Edits to a helical minibinder against bacterial methionine aminopeptidase

The starting design was a 64-residue, three-helix minibinder modelled against a loop-rich surface of bacterial methionine aminopeptidase. All structures and binding effects described here were computed, and none were measured.

Target sequence: MTVESQQDVDGILGTGRIVARIRDQMLQAIEPGMTTAELDELGAALLDKYEARSAPRVTYGFPGATCISVNEEAADGIPGARVIKAGDIVNVDVSAEKGGYFADTGGTTVVPPGSPMKARLCHATQQALQHAMGAATAGAPINRIGKAIQRTAKAHGFKVIRNLAGHGIGRSLHEEPEDIVGFFDRHDSRRLGLGQVIAIEPFLSTRSTFVTEGEDGWTLIGHPLNRSAQYEHTIIVTRGAPIVATRSEARG

Starting binder sequence: MLTAEERLSELIRLYFAAMEALERGEDAEELADRFDRLFEAFMESAEGRRAFRRYIRKWRRARR

The two are predicted to dock like this:
Amino acid sequence: MTVESQQDVDGILGTGRIVARIRDQMLQAIEPGMTTAELDELGAALLDKYEARSAPRVTYGFPGATCISVNEEAADGIPGARVIKAGDIVNVDVSAEKGGYFADTGGTTVVPPGSPMKARLCHATQQALQHAMGAATAGAPINRIGKAIQRTAKAHGFKVIRNLAGHGIGRSLHEEPEDIVGFFDRHDSRRLGLGQVIAIEPFLSTRSTFVTEGEDGWTLIGHPLNRSAQYEHTIIVTRGAPIVATRSEARG
Amino acid sequence: MLTAEERLSELIRLYFAAMEALERGEDAEELADRFDRLFEAFMESAEGRRAFRRYIRKWRRARR
């Protein structure tokens, strides 16, 4: 969507704050011995508290309130009986609708004790998101986003999952542009517009450059030994630094 | 002969065949590297890029 009023801005920012709070509380709550279903119950309770609807549930009939992906699971993991263990890399992706406005956000953490590789993977992916947002200015080519992600991944010795992409958002969960890819396509001539609302979500990995549905029809997997990280913000494009609707409310 | 969509399907099949071989403990790193080169070459053509973007959009819509 492109924001056309202060109401649009307030709606995106309001839903953005909600999903950012839920993301951060879910990540903070992760402990060894929890199931992904128990973690999703926290997400569902917080969605109810904020009077927001789970976006994947209302949009696609997803069998969970949030997406929780563990280790080899790259994205869209169904909350269930899987037990989170020490050393696991866990992704939480939270998207919601409130008052007709959608926002989408995610983050990844490593359950202690972690490994230096997993810590570097999470750090590199956070840097990829920051560099990608820095490239997201009004009138800029969209392919600068993928260029920033790809360069950051290469600089840290990681791969990009090529068929996982950022997207337009705002009045529905997935809008045009539906393919803000994490690699540089020199032939992509599309440009960002002032007030455009997009989700940027780099996926970096240790092995996999491509994913597909596993046996449950939802959870996206590649190499069984792959580890991936994702960090996501919903932003509103400006002439300068974007408005980050899903930024953390650190300490307060 | 093969459409861009059919060529993309063959590349995806090759990728997962390599991943299954690695899962069984076979040396399929060369197959995975070959996939990466073939995918990059596929994306150099306008038809390849259009087929890939249609694949991403169709893939998302099929999840509804």

Binder residues I12, Y15, F35 and F52, drawn from all three helices, gathered around target F210. In helix 2, E40 paired with target R162. Helix 3 laid W59 against target N163 and L220 and presented arginines to acidic side chains, including target E178, D179, D185 and D188. This design was the first reference, and each edited design was compared with the reference of the moment.

The combination D36F, R49K and R53Y was predicted to weaken binding greatly. D36 had hydrogen-bonded to target T209, R49 had rested on target H187, and R53 had formed salt bridges with target D179, D185 and D188. No reliable pose emerged. Removing a positive charge from that acidic cluster was a plausible cost, though the edits could not be separated.

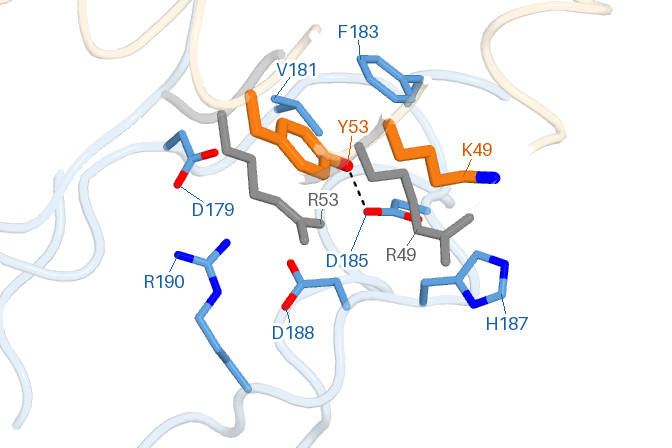
R53Y and R49K near target D179, D185, H187 and D188, with old side chains gray, new ones orange and target residues blue. The close-ups each come from a single predicted structure, whose polar contacts are dashed; the discussion ignores those that don't recur across predictions.

E20R gave a better predicted binder and became the reference. Neither side chain at this helix 1 position held a steady target contact. Elsewhere, binder E29 gained a salt bridge with target R207 and a hydrogen bond to target H223, while binder E44 lost its pairing with target R186. The benefit may have been indirect, through charge or a shifted pose.

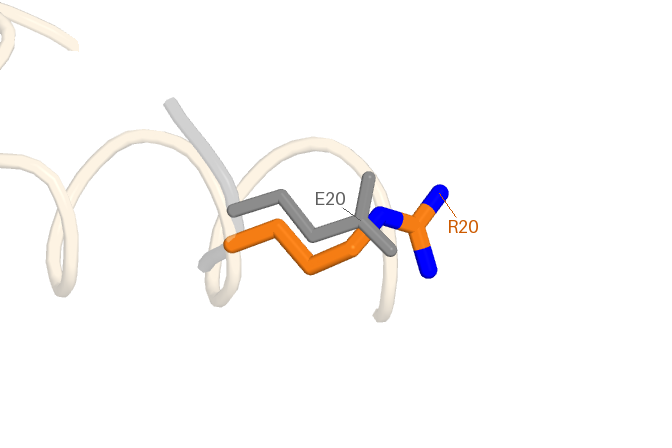
E20R, with the old binder laid onto the new pose and no target residue close enough to be drawn.

M43L with R64K left predicted binding essentially unchanged, and the reference stayed. In helix 2, leucine kept methionine's contact with target R162 but not with F183. At the binder's tail, lysine still lay against target Y60 and H174, without arginine's hydrogen bond to H174 or salt bridge to target E178. Those interactions appeared dispensable here.

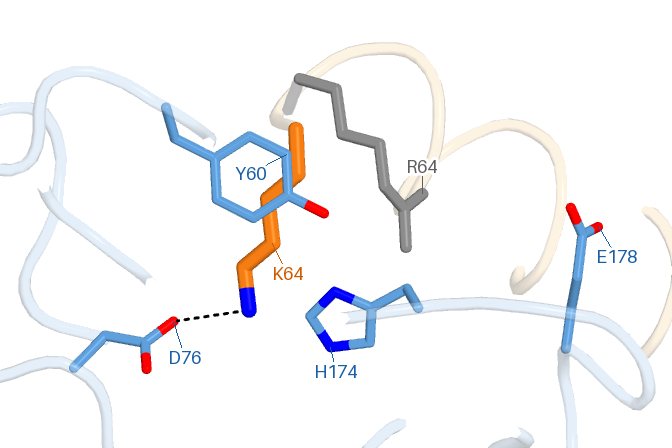
R64K beside target Y60, H174 and E178.

A design carrying F35H, R60K and R64N was a poorer predicted binder and was dropped. F35 had leaned on target F210, R60 had hydrogen-bonded to target H174 and the A165 backbone, and R64 had touched target Y60, H174 and E178. The new pose was too uncertain to interpret. A polar histidine might suit F210 less well than phenylalanine, but any of the edits could have contributed.

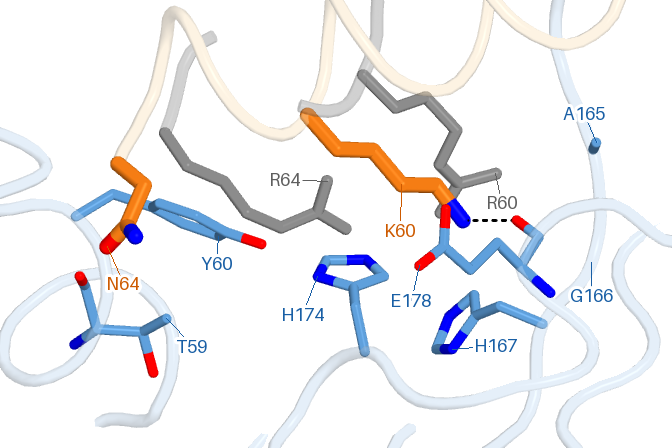
R60K and R64N near target Y60, A165, H174 and E178.

Together, F16L, R49Y and R50W were predicted to weaken binding, so none was kept. F16 had contacted target T212. R49 had lain along target F183 and D185 and hydrogen-bonded to the F184 backbone, while R50 only grazed that loop. Trading flexible positive side chains for bulky rings may have suited the acidic loop badly, but there was no dependable pose to check.

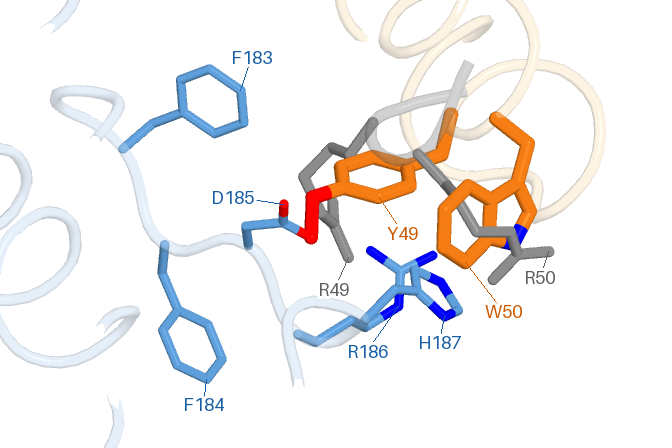
R49Y and R50W beside the target loop from F183 to H187.

Y15H, R50A and R60K made a poorer predicted binder, leaving the reference in place. Y15 had sat against target F210 and T212 and hydrogen-bonded to the target I221 backbone. Alanine removed most of the peripheral R50 side chain, and lysine offered fewer hydrogen-bond donors toward target A165 and H174 than arginine. Without a trustworthy pose, the cause remained open.

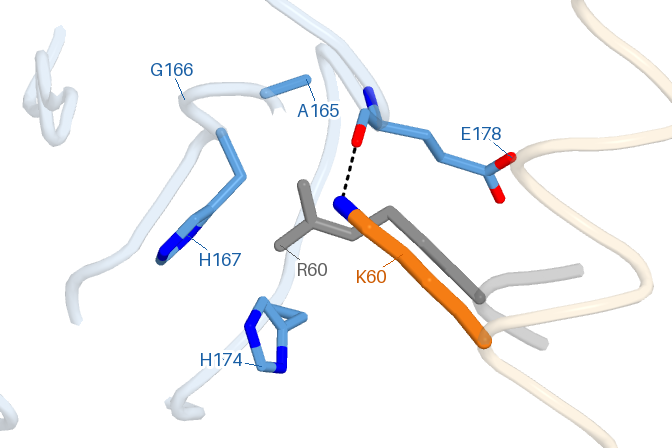
R60K near target A165, H167 and H174.

R53M was predicted to weaken binding and was set aside. Methionine touched target D179 and V181 but could not replace arginine's salt bridges to target D179, D185 and D188. It also removed the nearby like charge with target R190, evidently too little compensation. This single edit suggested that the acidic cluster favored a positive partner over a greasy chain of similar length.

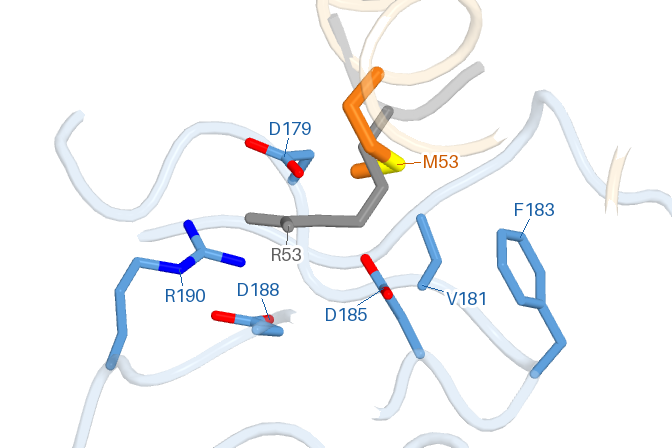
R53M among target D179, V181, D185, D188 and R190.

Y55L with R61E produced a much poorer predicted binder and was discarded. In helix 3, Y55 had rested on target F210, and R61 had paired with target E176 and E178. The model could not place the variant with confidence. Repulsion between glutamates was a likely contributor, as was the loss of an aromatic face beside F210.

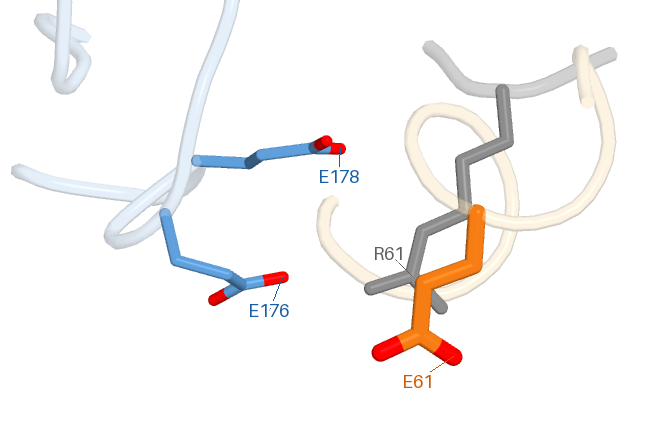
R61E near target E176 and E178, with the variant laid onto the earlier design's pose.

Y55W with I56L was predicted to strengthen binding greatly, and this design became the reference. The partners stayed the same: target F210 for position 55 and target N163 for position 56. Binder R63 also gained packing against target E213. Tryptophan's broader ring may have covered F210 better, and leucine generally favors a helix more than isoleucine does, but neither edit was tested alone.

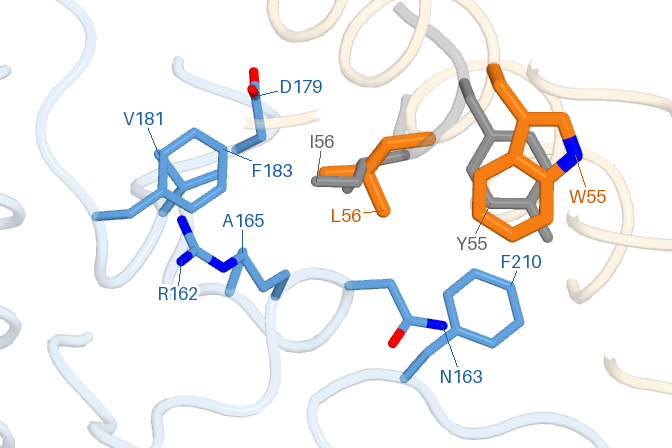
I56L and Y55W near target R162, N163 and F210.

Y15H, F16V and K58R yielded a better predicted binder, which took over as the reference. Histidine kept tyrosine's packing on target F210 and T212 and hydrogen-bonded to T212 instead of the target I221 backbone. Valine only brushed T212, where phenylalanine had packed, and position 58 had no stable contact before or after. Binder W55 now also reached target N163. Smaller side chains may have let helix 1 settle better; Y15H, earlier part of a poorer design, was at least compatible with a gain.

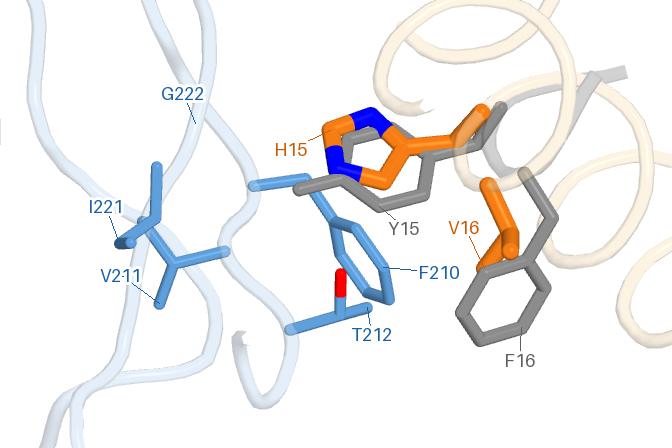
Y15H and F16V beside target F210, T212 and I221.

I12A was predicted to weaken binding sharply and was not adopted. Alanine still touched target F210, but a methyl group buries much less of a ring than isoleucine does. Binder W55 also lost its contact with target N163. The result suggested that hydrophobic bulk at position 12 supported the packing around F210.

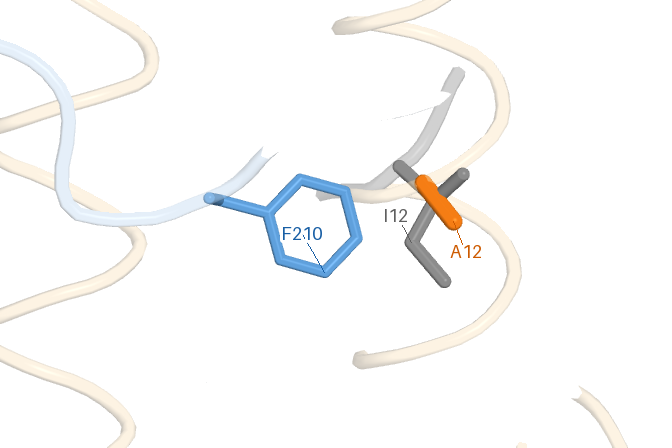
I12A next to target F210.

With F35M, D36A and R53H, the design was a far poorer predicted binder, and the reference held. Methionine lost phenylalanine's contact with target F210, and alanine lost aspartate's salt bridge to target R207. Histidine, mostly neutral, made hydrogen bonds to target D179 and D185 in place of arginine's salt bridges. That agreed with R53M, although the helix 2 losses could have mattered as much.

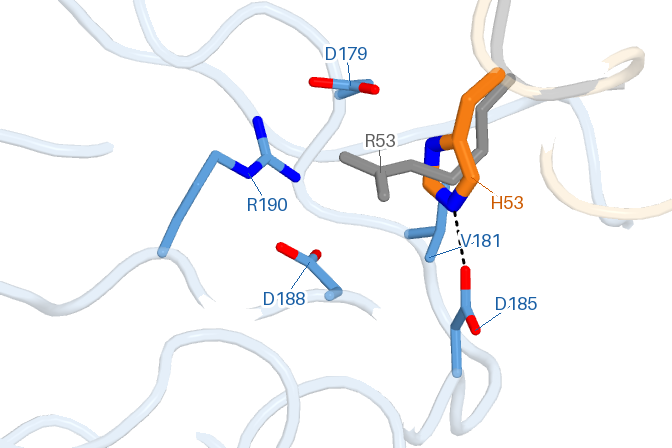
R53H near target D179, D185 and D188.

H15Y, L56Y and R61D were together predicted to weaken binding substantially and were not carried forward. Tyrosine 15 exchanged the hydrogen bond to target T212 for one to the target F210 backbone. Tyrosine 56 kept target N163 and added D179, while binder F52 came away from F210. Aspartate 61 turned a salt bridge with target E178 into a close like charge, a plausible penalty that echoed R61E without being isolated.

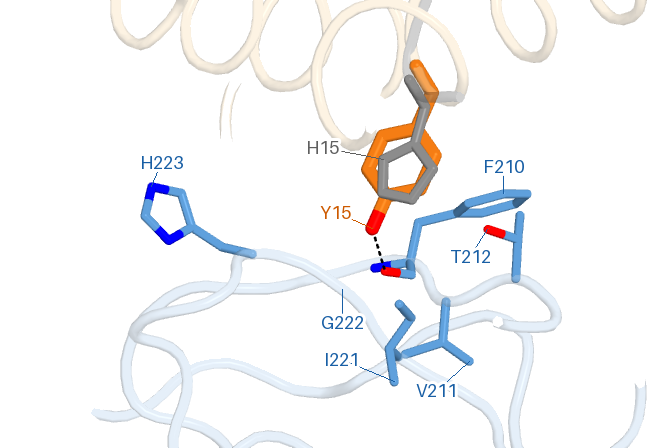
H15Y beside target F210, T212 and I221.

F39Y gave a much poorer predicted binder, so phenylalanine stayed. This helix 2 ring had packed against target R162, T209 and F210, and tyrosine retained only T209 and F210. Binder E29 also lost its links to target R207 and H223. The added hydroxyl may have been hard to accommodate in a snug site, displacing the helix.

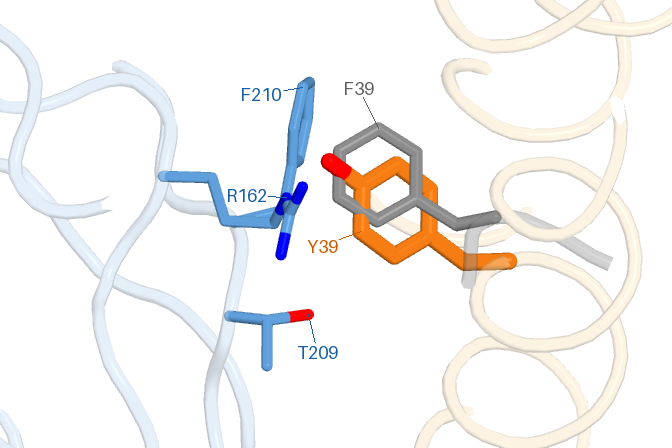
F39Y among target R162, T209 and F210.

R7K, E23Q and R60Q were predicted to strengthen binding and formed the new reference. Position 7 made no lasting contact with either side chain. Glutamine 23 removed a like charge near target E215 and lightly touched target I221, G222 and P224. Glutamine 60 gave up arginine's hydrogen bonds to the target A165 and E178 backbones, so these were evidently not required. Relief of repulsion at position 23 was a reasonable but unproven explanation.

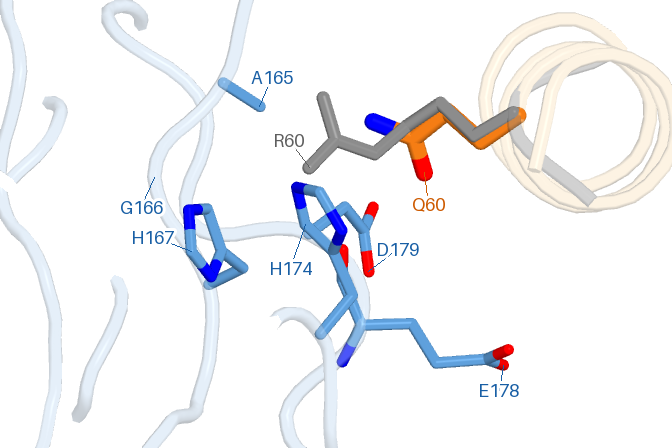
R60Q near target A165, E178 and D179.

That design was the best overall and a far better predicted binder than the start, with a confidently modelled interface. It carried R7K, Y15H, F16V, E20R, E23Q, Y55W, I56L, K58R and R60Q.

Final binder sequence: MLTAEEKLSELIRLHVAAMRALQRGEDAEELADRFDRLFEAFMESAEGRRAFRRWLRRWQRARR

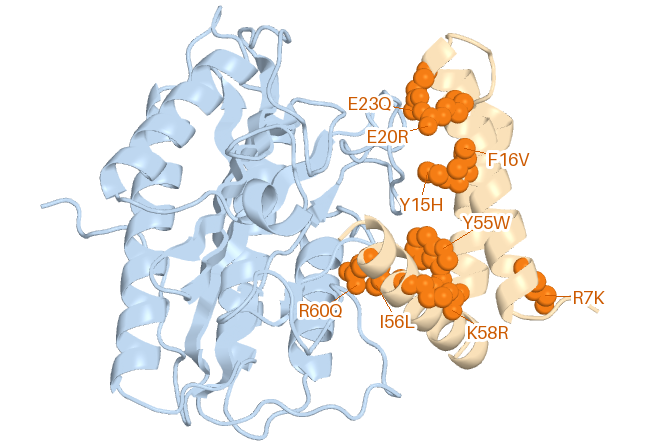
The final complex, with the target pale blue, the binder pale orange and side chains differing from the start as orange spheres.

The predictions favored a full hydrophobic enclosure of target F210, built from binder I12, F35, F39, F52 and W55, with H15 at its edge and L56 beside target N163. The clearest evidence was for bulk at position 12 and phenylalanine rather than tyrosine at 39. They also favored matched charges around that core: R53 against target D179, D185 and D188, and, less directly, R61 against target E178 and a neutral residue at 23 near target E215. Binder E29, D33 and D36 faced target R207, E40 paired with target R162, and W59 and R63 engaged target E213 and L220, though none was edited alone. Positions 43, 60 and 64 tolerated some change. The changes to avoid, on these predictions, were thinning or adding polarity to the phenylalanine and isoleucine positions around F210, removing the charge at 53, and placing an acid at 61.